# Reading a nanobody interface, change by change

The starting design is a 122-residue nanobody (VHH), modelled with all three CDR loops against an MTH865 family protein from Haloarchaeobius. The target sequence may represent a single domain of that protein. All structures and outcomes here are computed predictions rather than experimental measurements.

Target: MDDDAVERELRAQLTAALESAEYPVADPFDLVPAIPGGPQTRFEVGEERYSAMELAVRLADYQSFPYESVDEVVDDVIAAMREEGLL

Starting binder: QVQLVESGGGSVQPGESLRLSCQASGRYDWLYSMAWYRQAPGKQRELVARIDFEDSTDYGDSAWGRFTISRDNTRNTVYLQMTSLNVEDTAVYYCNGRGVFPSRRGGGFDYWGRGTQVTVSS

This is the structural model for those sequences.
């Protein structure tokens, strides 16, 4: 699977998980509990799979609250995953 | 905020068993680990047992072979089954929860219960 397809599919998954929050969100405690599947929600990244909890732990230092929209959050999550080598 | 409440403490004789419970409540359930610590008078607080969100466990030296930590995610509850208790196990037992993000109120990543007393005496 090429890298553009992996990112596109991941963006769709992240958007679906994070769009239920009430934007703007001021901190992680208003964003993370809104994920409908909870901490065990899975995100597929190529052949790898991460839970929402694993990503929250690995990416905790990359937060840039407040976020005005789901697109802002997803952009930051994608950028953080690239920085951590998960993409 | 996460609030932790311990129960199940009490007085027992050497050789008996107790089961401690810690129930987590509040609007955030996402604790990446929960643990039991204990503190006897005049001693530093020490780890007894820890369980993470994937059910991986870690035990302190004091618990070796006698204590078992388990989790019931349906009830947001962690248990410590203590067997073969002896007088050196007398302490206040504290529930700890480790969050993913720092607390809004300060104090870092940890949440602590108020503790439950366990007393082992003849």

Numbering runs sequentially along each chain, not by an antibody scheme. The binder sits on a largely nonpolar surface of helices and loops, with acidic residues nearby. In CDR1, Trp30 lies against target Val32, Gly38, Pro39, Ala52 and Met53, while Tyr32 meets target Val57. In CDR2, Phe53 rests on target Met53 and Glu54, and the binder's own Glu54 sits near that like-charged target glutamate.

In CDR3, Val100 covers target Ala56 and Val57, and Phe101 contacts target Pro28, Phe29, Val32, Ala56, Ala60 and Gln63. Binder Arg104 forms salt bridges with target Asp27 and Asp30 and leans on target Phe29.

Each variant changes the template, meaning the best binder so far.

## 1. Phe101→Glu

Phe101→Glu is predicted to be an affinity-reducing change. The CDR3 ring occupies a mostly nonpolar site around target Pro28, Phe29, Val32 and Ala56. With glutamate, the binder cannot be placed reliably, plausibly because burying a charge there costs hydration without supplying a partner.

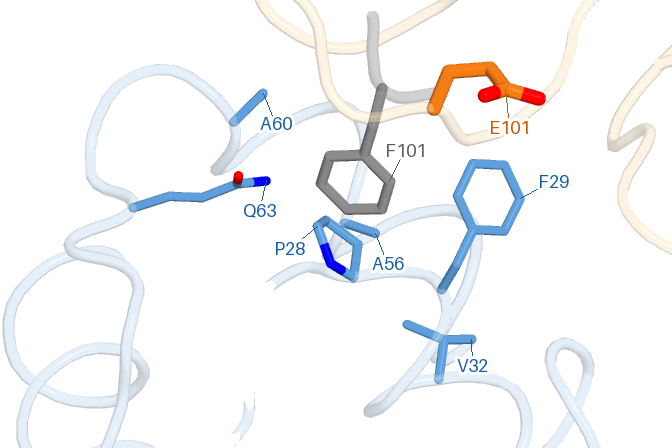
Phe101→Glu, with the old side chain in gray, the new in orange, and target Pro28, Phe29, Val32, Ala56, Ala60 and Gln63 in blue. The close-ups each come from a single predicted structure, whose polar contacts are dashed; the discussion ignores those that don't recur across predictions.

## 2. Tyr32→Trp + Tyr111→Thr

The Tyr32→Trp + Tyr111→Thr variant is expected to lose affinity. In the template, Tyr32 meets target Val57, and Tyr111 in CDR3 grazes target Phe29. The variant has no dependable bound structure, so crowding by tryptophan cannot be distinguished from loss of the CDR3 ring. The starting design remains the template.

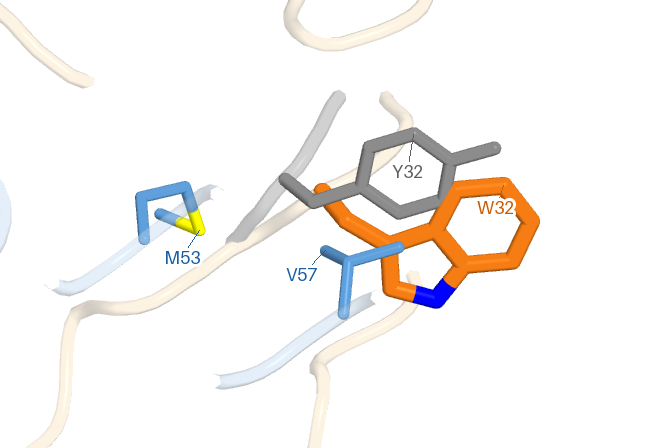
Tyr32→Trp beside target Met53 and Val57.

## 3. Arg27→Tyr + Tyr111→His

Consider Arg27→Tyr + Tyr111→His, which helps predicted binding. In CDR1, arginine only brushes target Phe29 and Pro33, whereas tyrosine settles against both. Binder His111 makes no lasting contact, but Trp30 gains target Ile35 and Phe101 gains target Pro33.

An aromatic ring suits the faces of phenylalanine and proline, which makes tyrosine the likelier contributor, although this pair does not isolate it. Both changes enter the template.

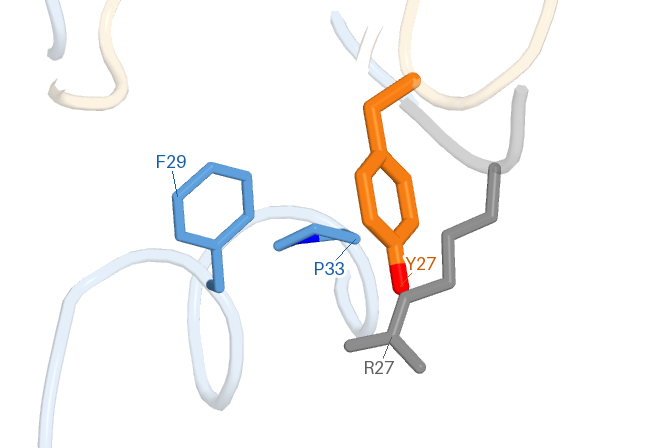
Arg27→Tyr beside target Phe29 and Pro33, with the old binder laid onto the new pose.

## 4. Tyr27→Arg + Ser56→Asp

With Tyr27→Arg + Ser56→Asp, predicted affinity is diminished versus the template. The reversion removes the ring from target Phe29 and Pro33, while aspartate adds charge at a CDR2 position with no stable target contact. The resulting placement is uncertain, and either change may contribute.

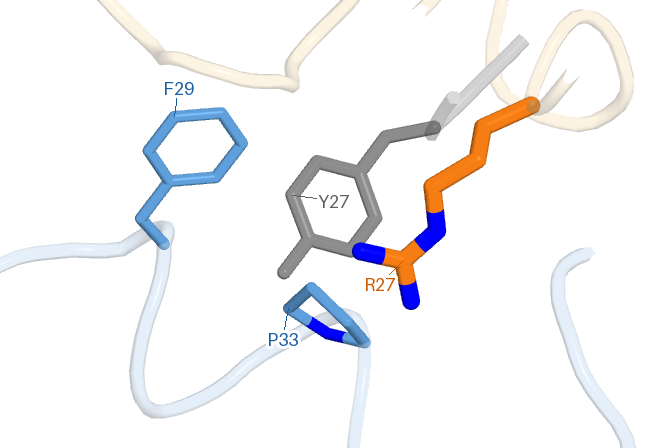
Tyr27→Arg with target Phe29 and Pro33.

## 5. Leu31→Glu + Phe101→Leu

In the modelled complex, Leu31→Glu + Phe101→Leu is strongly affinity-reducing. The template's Leu31, in CDR1, lightly touches target Met53, and its Phe101 lies against target Pro28, Phe29, Val32 and Pro33. No trustworthy pose emerges. Leucine may fill the ring's site poorly, and glutamate may be unwelcome beside methionine.

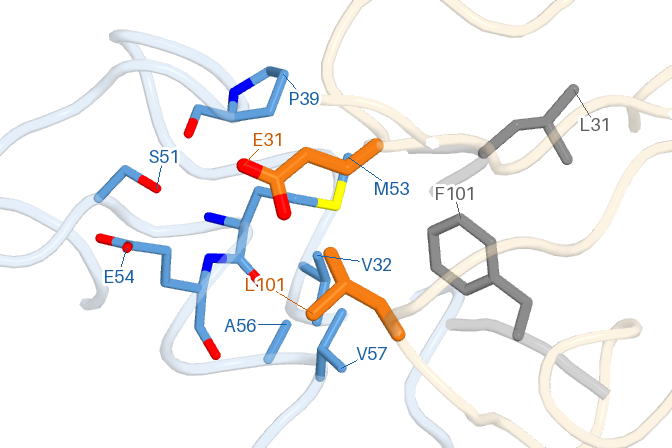
Leu31→Glu + Phe101→Leu laid onto the template's pose, with target residues including Val32, Pro39, Met53 and Val57.

## 6. Gly99→Val

The Gly99→Val variant is predicted to gain affinity. Glycine at this CDR3 position makes no steady contact, while valine reaches target Phe29. Neighbors adjust: binder Phe53 and Val100 gain contact with target Val57, and binder Phe101 trades target Phe29 and Pro33 for Ala60.

This single change earns the credit, probably by adding nonpolar surface against the target's ring and perhaps by restricting the loop. Val99 joins the template.

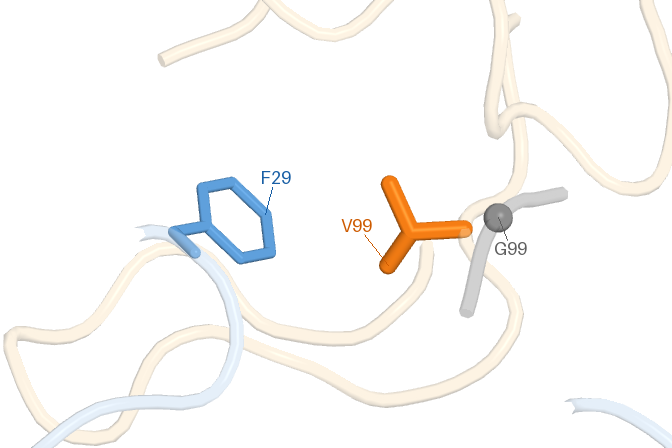
Gly99→Val beside target Phe29.

## 7. Tyr27→Arg + Val99→Ser

Take Tyr27→Arg + Val99→Ser, which hurts modelled binding. Arginine keeps target Pro33, but neither new residue holds target Phe29. Binder Phe101 and Arg104 pick up that ring, while contacts with target Ile35, Val57 and Ala60 drop away elsewhere. The polar replacements appear to cover this patch less well, and the template stands.

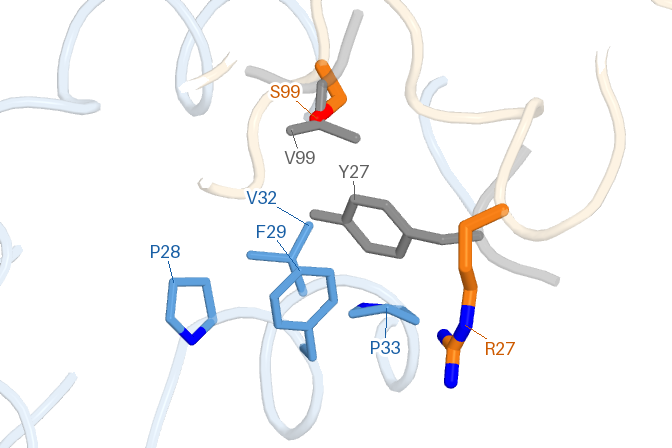
Tyr27→Arg + Val99→Ser with target Pro28, Phe29, Val32 and Pro33.

## 8. Leu31→Phe + Ser103→Asn

For Leu31→Phe + Ser103→Asn, computed affinity falls far below the template's. In the template, Ser103 of CDR3 hydrogen-bonds to target Asp27 and rests against target Phe29, while Leu31 skims target Met53. Both replacements are larger and might crowd the interface, but the variant's position is too uncertain to tell.

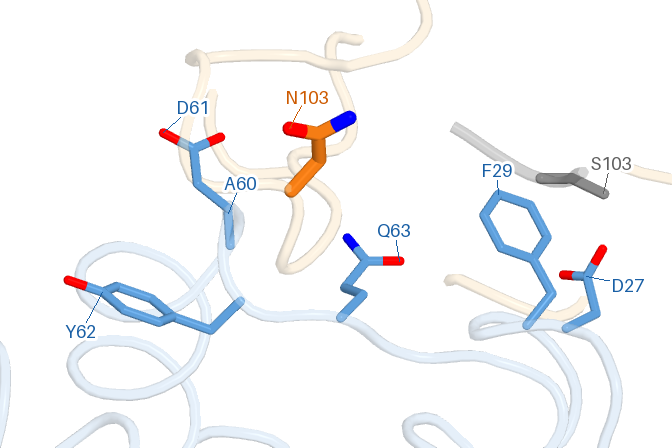
Ser103→Asn laid onto the template's pose, with target residues including Asp27, Phe29 and Gln63.

## 9. Asp29→Ser + Ser103→Lys

Asp29→Ser + Ser103→Lys is predicted to be strongly affinity-reducing. It alters both the CDR1 contact with target Pro39 and the serine bonded to target Asp27, and no reliable complex results. Lysine might seem a natural partner for aspartate, but opposite charges also need suitable geometry. The two changes' effects remain unseparated.

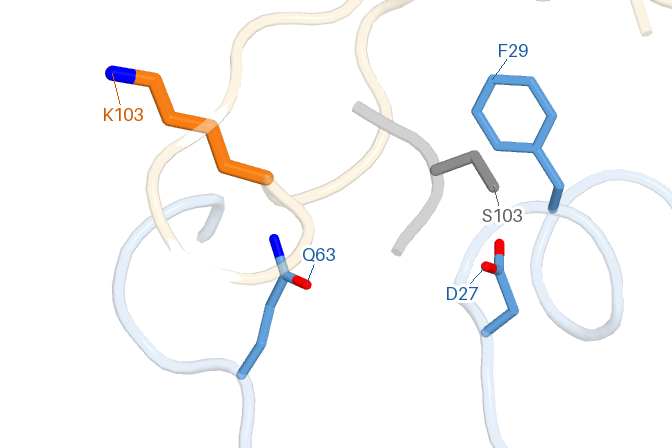
Ser103→Lys laid onto the template's pose, with target Asp27, Phe29 and Gln63.

## 10. Pro102→Asn

The Pro102→Asn variant is expected to lose affinity. This CDR3 proline only grazes target Pro28 and Phe29, and asparagine likewise grazes target Pro28 and Gln63. However, binder Phe101 exchanges target Ala60 and Gln63 for Phe29, and binder Arg104 loses target Pro28. Proline may therefore matter by shaping the loop, and it stays in the template.

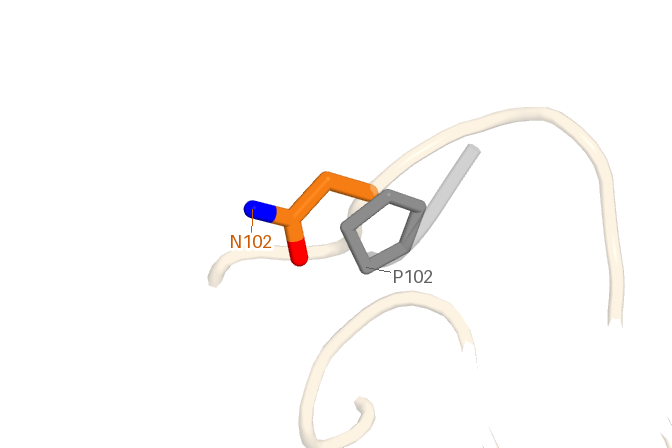
Pro102→Asn, with no target residue close enough to be drawn.

## 11. Asp29→Glu + Val100→Pro

Now consider Asp29→Glu + Val100→Pro, which helps predicted binding. Glutamate keeps aspartate's contact with target Pro39. Proline retains target Ala56 and Val57 and adds Met53, which binder Tyr32 now reaches too. Binder Phe101 shifts from target Ala60 and Gln63 to Phe29 and Pro33, and binder Phe53 leaves target Val57.

Proline's compact, nonpolar ring and constrained backbone could suit this helix face, although glutamate may also contribute. Both changes are carried forward.

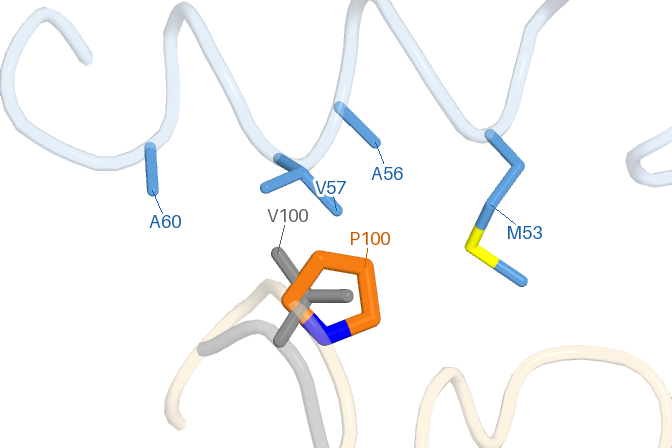
Val100→Pro with target Met53, Ala56, Val57 and Ala60.

## 12. Glu29→Val + Ser103→Tyr

With Glu29→Val + Ser103→Tyr, predicted affinity is greatly diminished. Valine replaces the residue touching target Pro39, and a bulky ring replaces the serine beside target Asp27 and Phe29. Crowding in CDR3 is plausible, but without a credible bound structure the cause remains open.

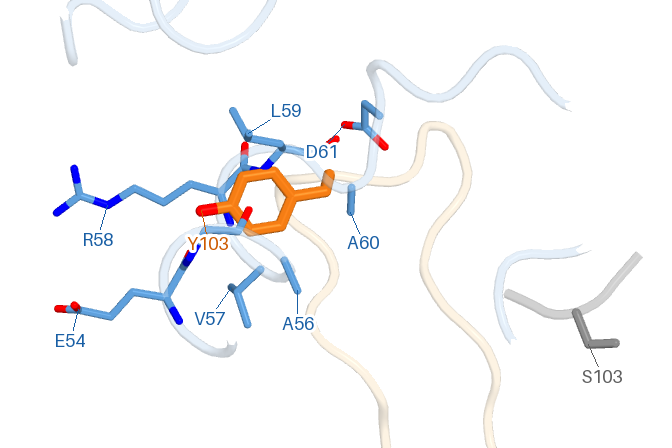
Ser103→Tyr laid onto the template's pose, with target residues Glu54 through Asp61.

## 13. Phe101→Tyr + Ser103→Thr

In the computed complex, Phe101→Tyr + Ser103→Thr is affinity-reducing. Tyrosine preserves the ring's contacts with target Pro28, Phe29, Val32 and Pro33, but threonine loses serine's hold on target Asp27 and Phe29. Binder Arg104 and Arg105 each lose an interaction with that aspartate, although Pro102 gains target Pro28. Even conservative changes can apparently unsettle a loop, and neither is kept.

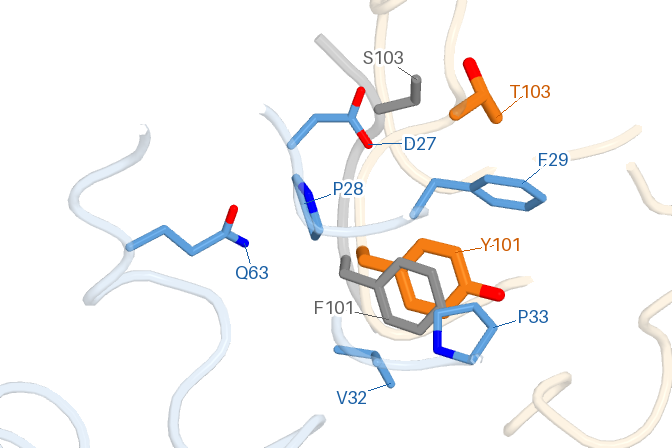
Phe101→Tyr + Ser103→Thr with target Asp27, Pro28, Phe29, Val32, Pro33 and Gln63.

## 14. Tyr27→Ser + His111→Pro

The Tyr27→Ser + His111→Pro variant is predicted to lose a great deal of affinity. Serine does not reach target Phe29 or Pro33, and proline loses histidine's faint touch on the former. Binder Ser103 and Arg104 also lose their hydrogen bonds to target Asp27. Binder Gln1 and Phe109 meet target Phe29 instead, suggesting a rearrangement that fails to compensate.

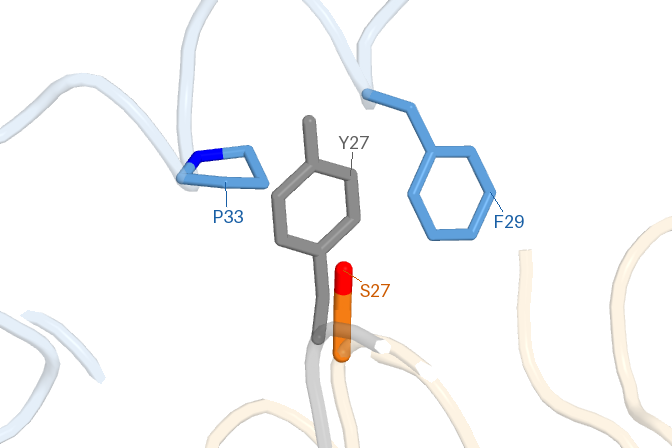
Tyr27→Ser with target Phe29 and Pro33.

## 15. Phe53→Tyr + Arg105→Ser

Turn to Phe53→Tyr + Arg105→Ser, which helps modelled binding. In CDR2, tyrosine keeps target Met53 but gives up Gln40. In CDR3, serine loses arginine's backbone hydrogen bond and packing with target Asp27, along with its salt bridge to target Asp30.

Binder Pro102 gains target Pro28 and Arg104 gains packing against target Asp27, yet Trp30 leaves target Ile35 and Ser103 releases target Asp27 and Phe29. These contacts do not explain the improvement. Both changes enter the template.

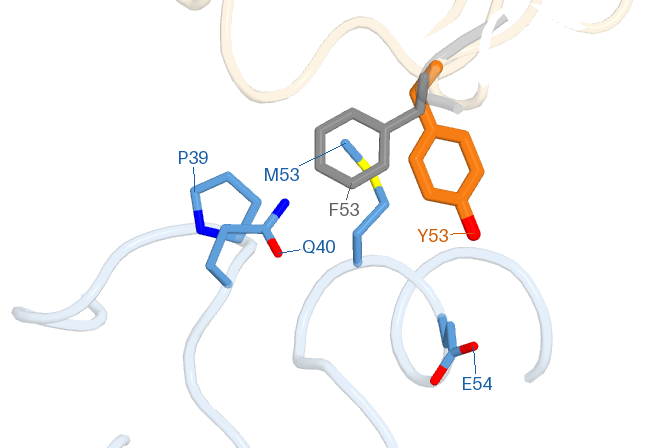
Phe53→Tyr with target Pro39, Gln40, Met53 and Glu54.

## 16. Tyr27→Trp + Phe109→Ser

For Tyr27→Trp + Phe109→Ser, expected affinity is lower than the template's. Tryptophan still covers target Phe29 and Pro33, but serine gives up a CDR3 contact with target Ala60, and binder Val99 loses target Phe29. The larger ring may disturb its neighbors, or the missing phenylalanine may be the cost.

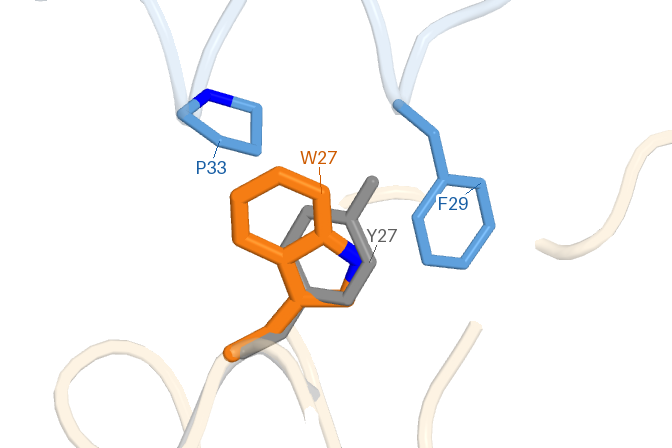
Tyr27→Trp with target Phe29 and Pro33.

## 17. Tyr27→Arg

On its own, Tyr27→Arg is predicted to be a strongly affinity-reducing change. Arginine keeps target Pro33 but loses Phe29, with no contact changes elsewhere. This isolates the value of binder Tyr27 in the template: a flexible, charged side chain seems a poor substitute for a ring on this nonpolar patch.

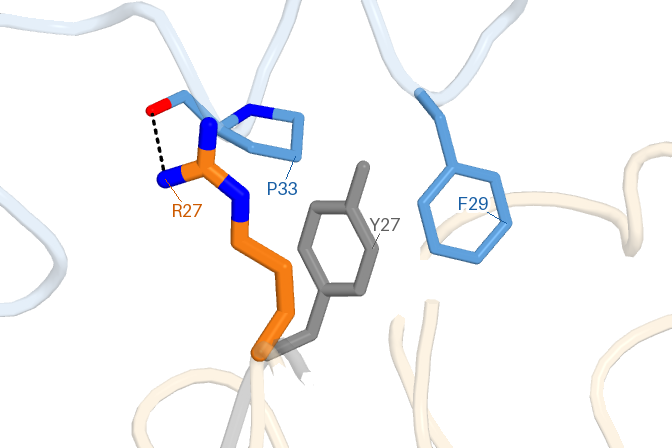
Tyr27→Arg beside target Phe29 and Pro33.

## 18. Tyr27→Leu + Tyr53→Val

The Tyr27→Leu + Tyr53→Val variant is expected to lose affinity sharply. Leucine maintains contact with target Phe29 and Pro33, while valine falls short of target Met53, which binder Pro100 picks up. Both changes remove aromatic surface, and either could account for the loss. Neither is kept.

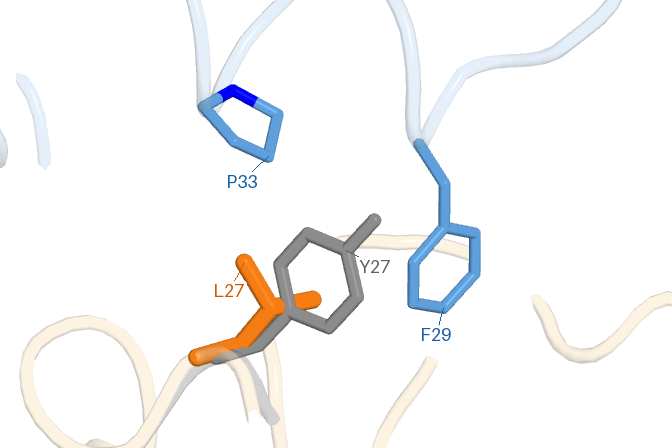
Tyr27→Leu with target Phe29 and Pro33.

## The resulting design and what the target wants

Variant 15 is the best overall, with predicted binding far better than the start. It carries Arg27→Tyr + Asp29→Glu + Phe53→Tyr + Gly99→Val + Val100→Pro + Arg105→Ser + Tyr111→His, and its interface is modelled with confidence.

Final binder: QVQLVESGGGSVQPGESLRLSCQASGYYEWLYSMAWYRQAPGKQRELVARIDYEDSTDYGDSAWGRFTISRDNTRNTVYLQMTSLNVEDTAVYYCNGRVPFPSRSGGGFDHWGRGTQVTVSS

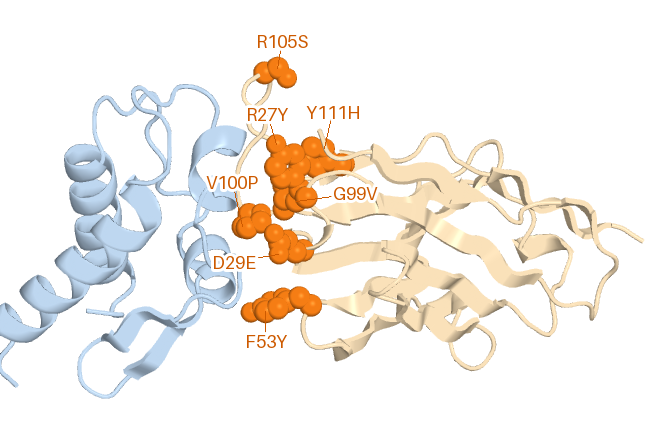
The final complex, with the target in pale blue, the binder in pale orange, and side chains that differ from the start as orange spheres.

The predictions favor aromatic and nonpolar cover over two neighboring patches. Around target Pro28, Phe29, Val32 and Pro33, the binder does best with rings at Tyr27 and Phe101 and a compact hydrophobe at Val99, each supported by a single change. Binder Pro102 is similarly supported, perhaps for its effect on loop shape.

On the target helix bearing Met53, Ala56 and Val57, the favored binder places the aromatic Trp30, Tyr32 and Tyr53 and the compact Pro100, with Phe109 at nearby target Ala60. Their individual contributions are not isolated.

The predictions disfavor arginine at binder position 27, glutamate at 101 and asparagine at 102. Keeping the small Ser103 is prudent, since every larger replacement fares worse, though always alongside another change, and serine's own contacts are gone in the final design. Salt bridges appear more negotiable than the nonpolar core: the best design gives one up while keeping target Phe29 and Pro33 well covered.